Mutating a minibinder against a UPF0213 protein

The target is UPF0213 protein SAMN05421784_10485, from Enterobacterales.

Target sequence: MNIKESNWYIYLIRTQSGSLYTGITTDISRRLMQHASGKGAKALRGKGPLILVYQSLVKDRETALKVEYRIKKLSKRQKERLIMLQPLCITTYLVTFGLSEKFLTQSVNP

Starting binder sequence: PPKYKFSLEDYYIKDEEETFIKEIGLGKVAPSDVVKVIKEKVYPNIKVALIAKLGRDYHVWFYHKGEFYIAKFIRLD

All structures and outcomes here are computed predictions, not measurements.

1. Is predicted binding enhanced by mutating the binder from D to S at position 15 and L to I at position 54? Result: no, it is essentially unaltered. Loop position 15 makes no lasting contact either way. Position 54 grazes target S29, L32 and Q55 with either side chain, and trades a light touch on target L52 for one on I28. The starting design remains the running best.

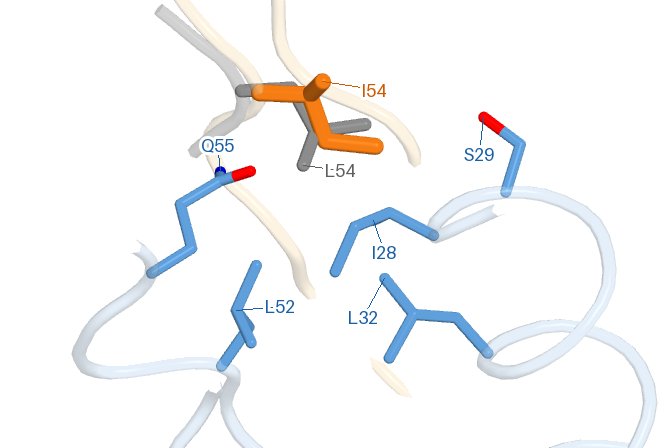
L to I at position 54, with the old side chain in gray, the new one in orange, and target I28, S29, L32, L52 and Q55 in blue. Only one of the repeated predictions is pictured each time, with dashes for its possible hydrogen bonds; a bond that most other predictions lack is treated as absent in the text.

2. Are L to H at position 50 and A to L at position 52 expected to enhance or reduce affinity? Result: they are expected to reduce it sharply. Binder L50 sits against target L32, A36 and L50, while binder A52 meets target L52. The variant cannot be placed reliably, so its contacts are unknown. A polar histidine may suit this greasy patch poorly, or the leucine at 52 may be too bulky.

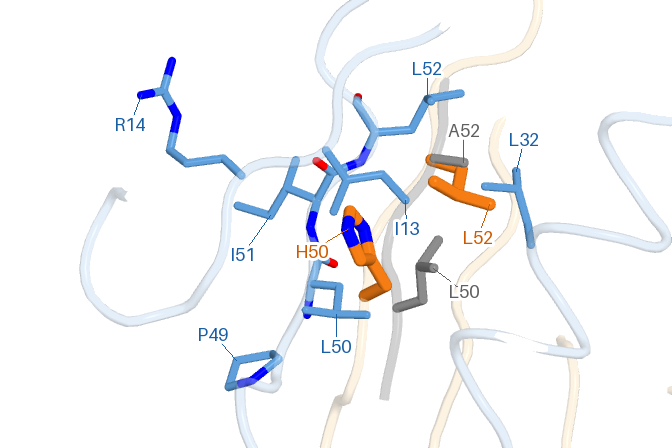
L to H at position 50 and A to L at position 52, overlaid on the earlier design's pose, with target I13, R14, L32, P49, L50, I51 and L52.

3. With E to N at position 9 and K to R at position 28, is the design predicted to bind more poorly than the running best? Result: no, it is predicted to bind better. Neither position holds a contact with the target before or after, so the contacts do not explain the gain. Both mutations are carried forward.

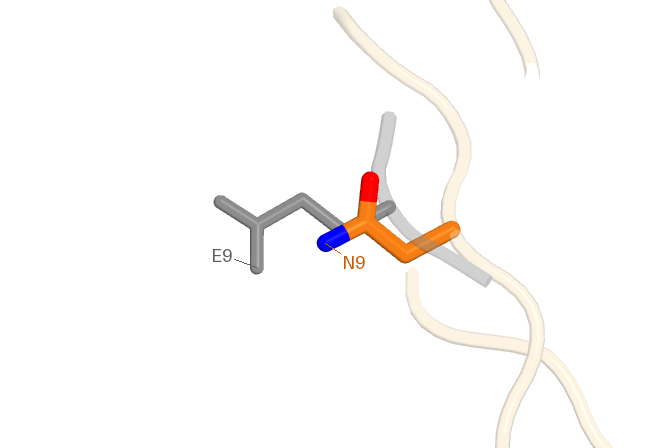
E to N at position 9, with no target residue near enough to draw.

4. Do D to L at position 10 and F to L at position 68 enhance predicted binding? Result: yes, greatly. Position 10 has no stable contact in either form, and the smaller L68 keeps target S37 while letting go of A36. Elsewhere, binder I13 shifts from target S37 and K39 to M33, binder E16 settles against target M33 and Q34, and binder Y11 leaves M33. This rearrangement along the target helix may underlie the gain, though neither mutation can be credited alone. Both join the running best.

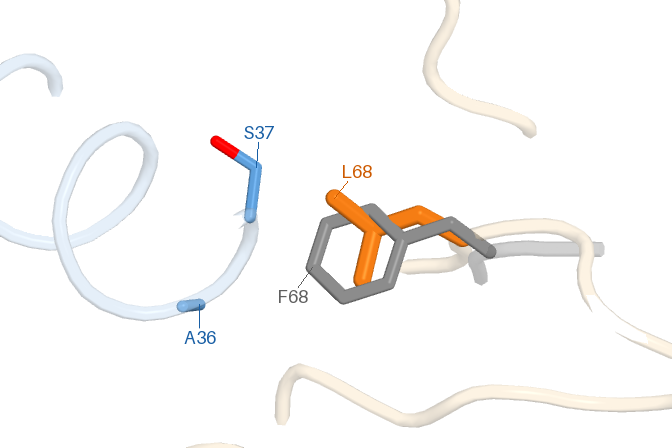
F to L at position 68, beside target A36 and S37.

5. Should L to Y at position 50 and L to S at position 68 be expected to raise or lower affinity? Result: they are expected to lower it greatly. The binder gives up leucines that touch target L32 and L50 (from position 50) and S37 (from position 68), and no trustworthy binding arrangement emerges. Tyrosine may crowd the hydrophobic patch, while serine offers little nonpolar surface.

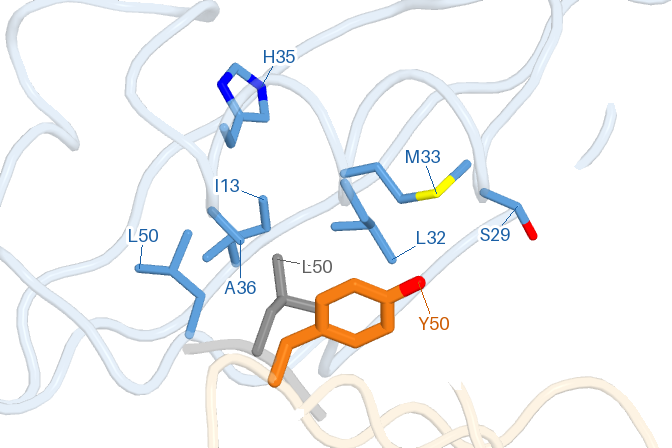
L to Y at position 50, with target I13, S29, L32, M33, H35, A36 and L50.

6. Do E to F at position 16 and L to V at position 68 make a poorer predicted binder than the running best? Result: yes, a far poorer one. Binder E16 forms a salt bridge with target R30 and a hydrogen bond to Q34. Phenylalanine can make neither, though it lies against target M33, Q34 and K39. The shorter V68 scarcely reaches target S37. An ill-suited ring, the thinner contact at 68, or both could be responsible.

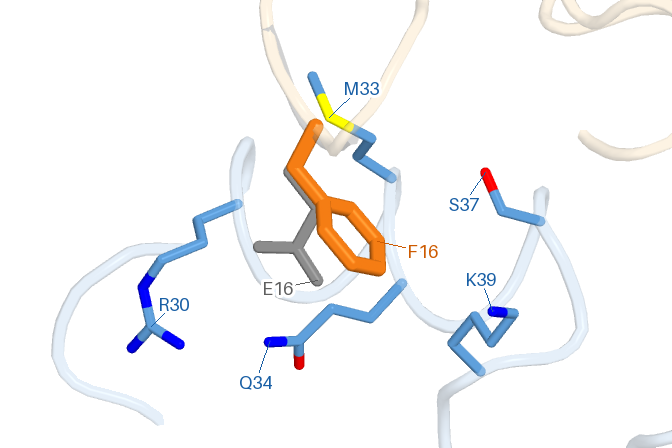
E to F at position 16, near target R30, M33, Q34, S37 and K39.

7. Is modelled binding enhanced by E to R at position 16 and I to T at position 51? Result: no, it is essentially unchanged. Binder R16 only brushes target M33, which suggests that the glutamate's salt bridge and hydrogen bond are dispensable. Binder T51 keeps the hydrogen bonds to target L50 and L52. These run from backbone to backbone, so they can survive a change of side chain. Neither mutation is kept.

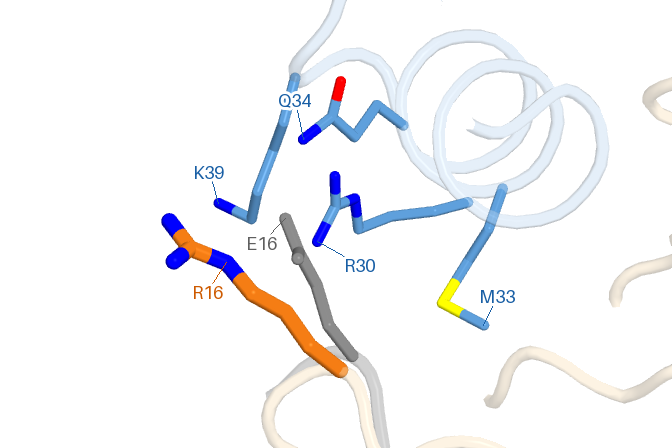
E to R at position 16, with target R30, M33, Q34 and K39.

8. Are I to Y at position 13 and Y to I at position 63 expected to strengthen or weaken binding? Result: they are expected to weaken it. Binder Y13 still meets target M33, but I63 has no hydroxyl to replace the old hydrogen bond to the backbone of target A36. Binder E16 also loses its salt bridge, its hydrogen bond and its contact with target M33. New contacts from binder L50 to target A36 and binder I70 to target M33 apparently fail to compensate.

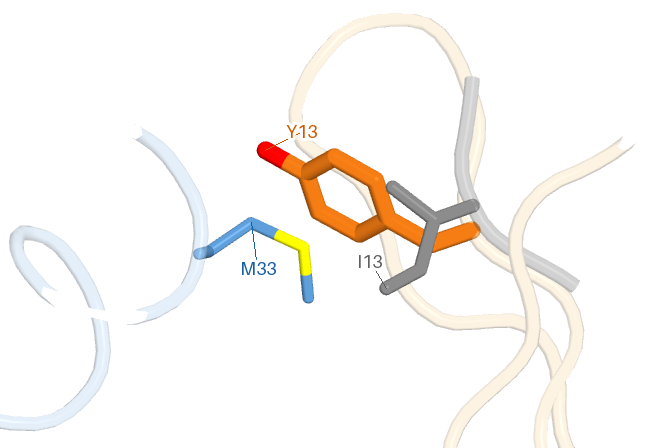
I to Y at position 13, beside target M33.

9. Is the variant with I to V at position 13 and I to L at position 51 predicted to be a poorer binder? Result: no, an equivalent one. Binder V13 still reaches target M33, now joined by binder E18, and binder L51 preserves the backbone bonds to target L50 and L52. These conservative swaps seem to do the same jobs, and the running best stands.

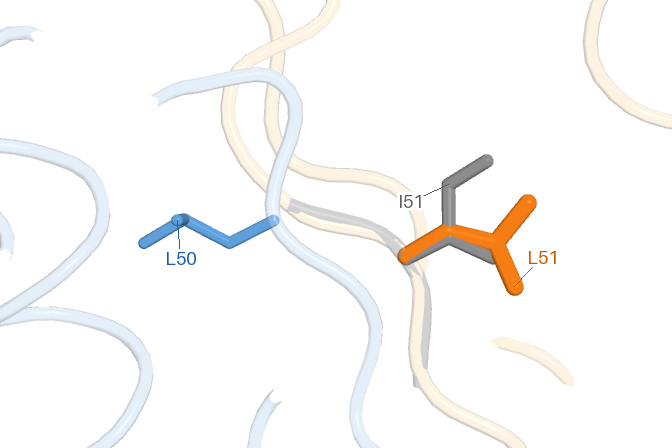
I to L at position 51, beside target L50.

10. Does predicted binding improve with A to D at position 52 and Y to F at position 63? Result: no, it stays about level. Binder D52 touches target L32 as well as L52. Binder F63 cannot hydrogen bond to target A36, and binder K53 loses its bond to target Q55. Meanwhile binder L54 gains contact with target L52, V53 and Y54, which may offset those losses. The pair is set aside.

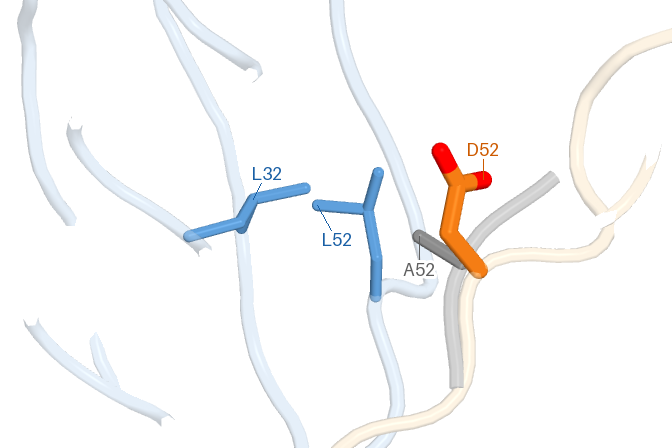
A to D at position 52, with target L32 and L52.

11. Are D to E at position 15 and E to D at position 16 expected to enhance or reduce affinity? Result: they are expected to do neither. Position 15 still has no lasting contact. Binder D16 stays against target M33, leaves Q34, and forms a salt bridge with K39 in place of R30. One positive partner may serve as well as the other. The running best is unchanged.

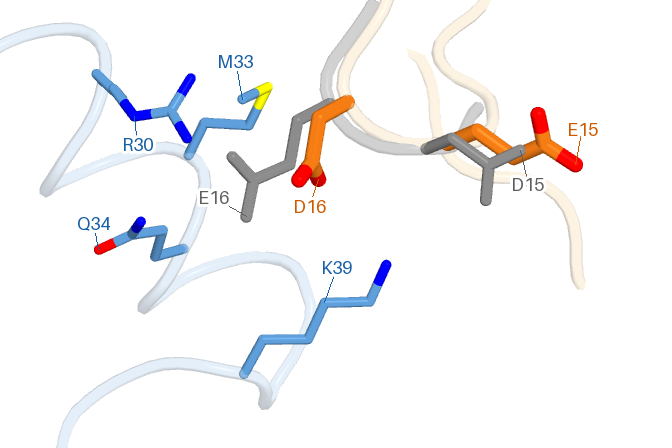
E to D at position 16 and D to E at position 15, near target R30, M33, Q34 and K39.

12. Do E to Y at position 16 and L to F at position 50 give a poorer modelled binder? Result: yes, a much poorer one. Binder Y16 rests on target M33 and Q34 without the glutamate's polar bonds. Binder F50 keeps target L32 and L50 and adds I13, H35, A36, I51 and L52. More contact need not mean a better fit: the ring may be crowding a site that suits leucine, though the tyrosine could share the blame.

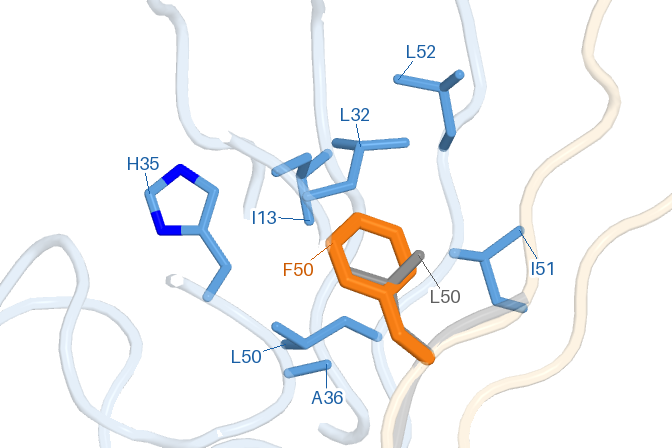
L to F at position 50, among target I13, L32, H35, A36, L50, I51 and L52.

13. Is computed binding enhanced by E to L at position 18 and W to F at position 61? Result: no, it is much the same. Binder L18 firms up a faint contact with target M33. Binder F61 covers target L32, M33 and A36 as tryptophan does, so a smaller aromatic ring appears sufficient. Neither mutation is carried forward.

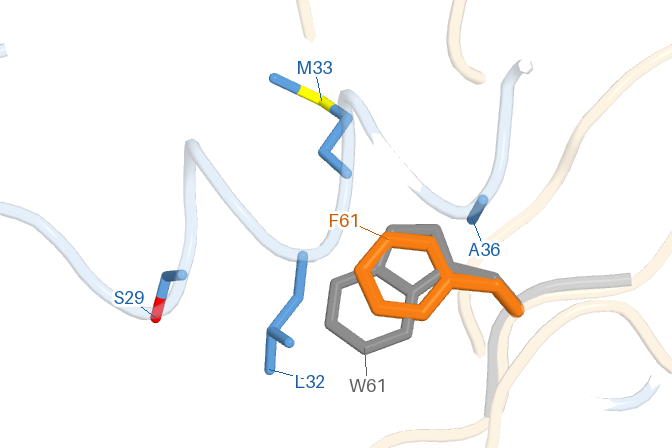
W to F at position 61, with target S29, L32, M33 and A36.

14. Are A to F at position 49 and L to A at position 50 expected to raise or lower affinity? Result: they are expected to lower it steeply. Binder F49 retains contact with target A36 and the backbone bond to target L50. Binder A50 still touches target L50 but no longer reaches L32, probably leaving the patch underfilled. Binder V48 also parts from target P49, and binder W61 from target A36, perhaps because of the added bulk at 49.

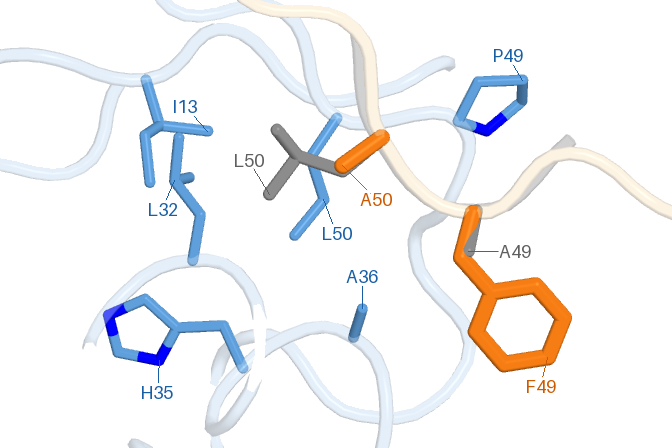
A to F at position 49 and L to A at position 50, with target I13, L32, H35, A36, P49 and L50.

15. With A to K at position 49 and A to S at position 52, is the design predicted to bind more poorly than the running best? Result: yes, far more poorly. Both positions keep their contacts, but binder V48 loses target P49, binder Y63 loses its bond to target A36, and binder E16 no longer nestles against target Q34. A long side chain at 49 may keep the binder from seating closely, although the serine's effect cannot be separated.

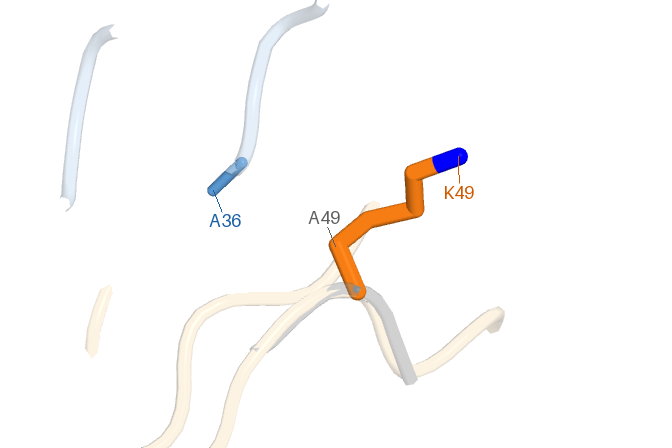
A to K at position 49, beside target A36.

16. Do V to S at position 48 and K to D at position 53 enhance predicted binding? Result: no, it is greatly diminished. The small, polar S48 only skims target P49, where valine offers the proline ring a nonpolar partner. Binder D53 loses the backbone hydrogen bond to target Q55 and just grazes target L52. That bond also disappears in round 10 without a net cost, which points tentatively to position 48 or the reversed charge at 53.

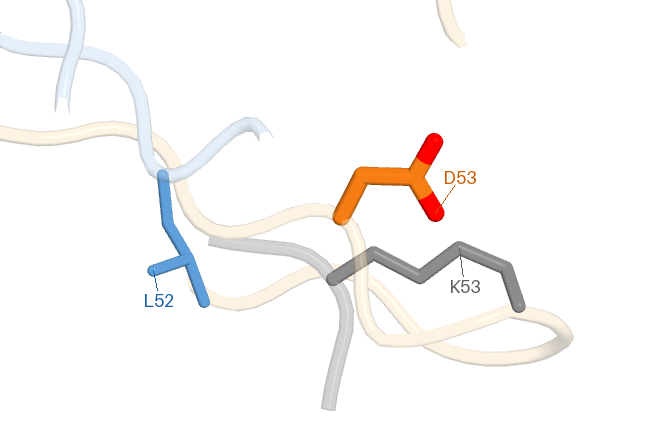
K to D at position 53, beside target L52.

The overall best is the design from round 4, predicted to bind far better than the start. It carries E to N at position 9, D to L at position 10, K to R at position 28 and F to L at position 68.

Final binder sequence: PPKYKFSLNLYYIKDEEETFIKEIGLGRVAPSDVVKVIKEKVYPNIKVALIAKLGRDYHVWFYHKGELYIAKFIRLD

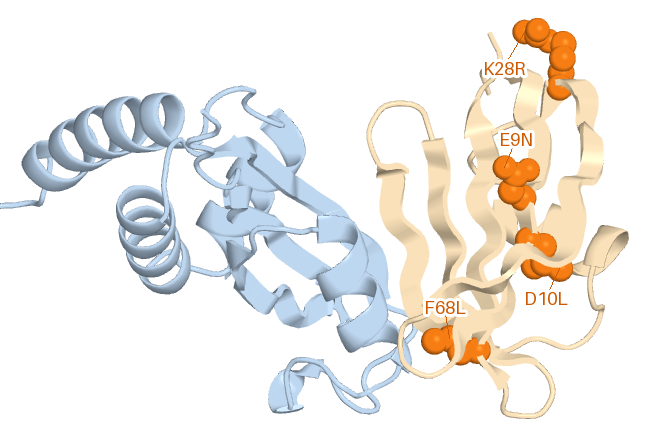
The final complex, with the target in pale blue, the binder in pale orange, and side chains that differ from the start as orange spheres.

What does this target want? Since the mutations come in pairs, lessons about single positions are inferences. The predictions favor a binder strand, positions 48 to 54, whose backbone pairs with target L50 and L52 through positions 49 and 51. Along it they favor a nonpolar valine at 48 against target P49, a small alanine at 49 against target A36, and leucine at 50 against target L32 and L50. Over the target helix, they favor an aromatic ring at 61, a branched aliphatic residue at 13 beside target M33, and leucine at 68 beside target S37.

In the models, binder position 51 tolerates I, T or L, position 63 tolerates Y or F, and position 16 tolerates E, D or R. The clearest thing to avoid is replacing binder L50: variants with H, Y, F or A there all have far weaker predicted binding. Large residues at 49, aromatic rings at 16, and serine at 48 combined with aspartate at 53 also accompany large predicted losses.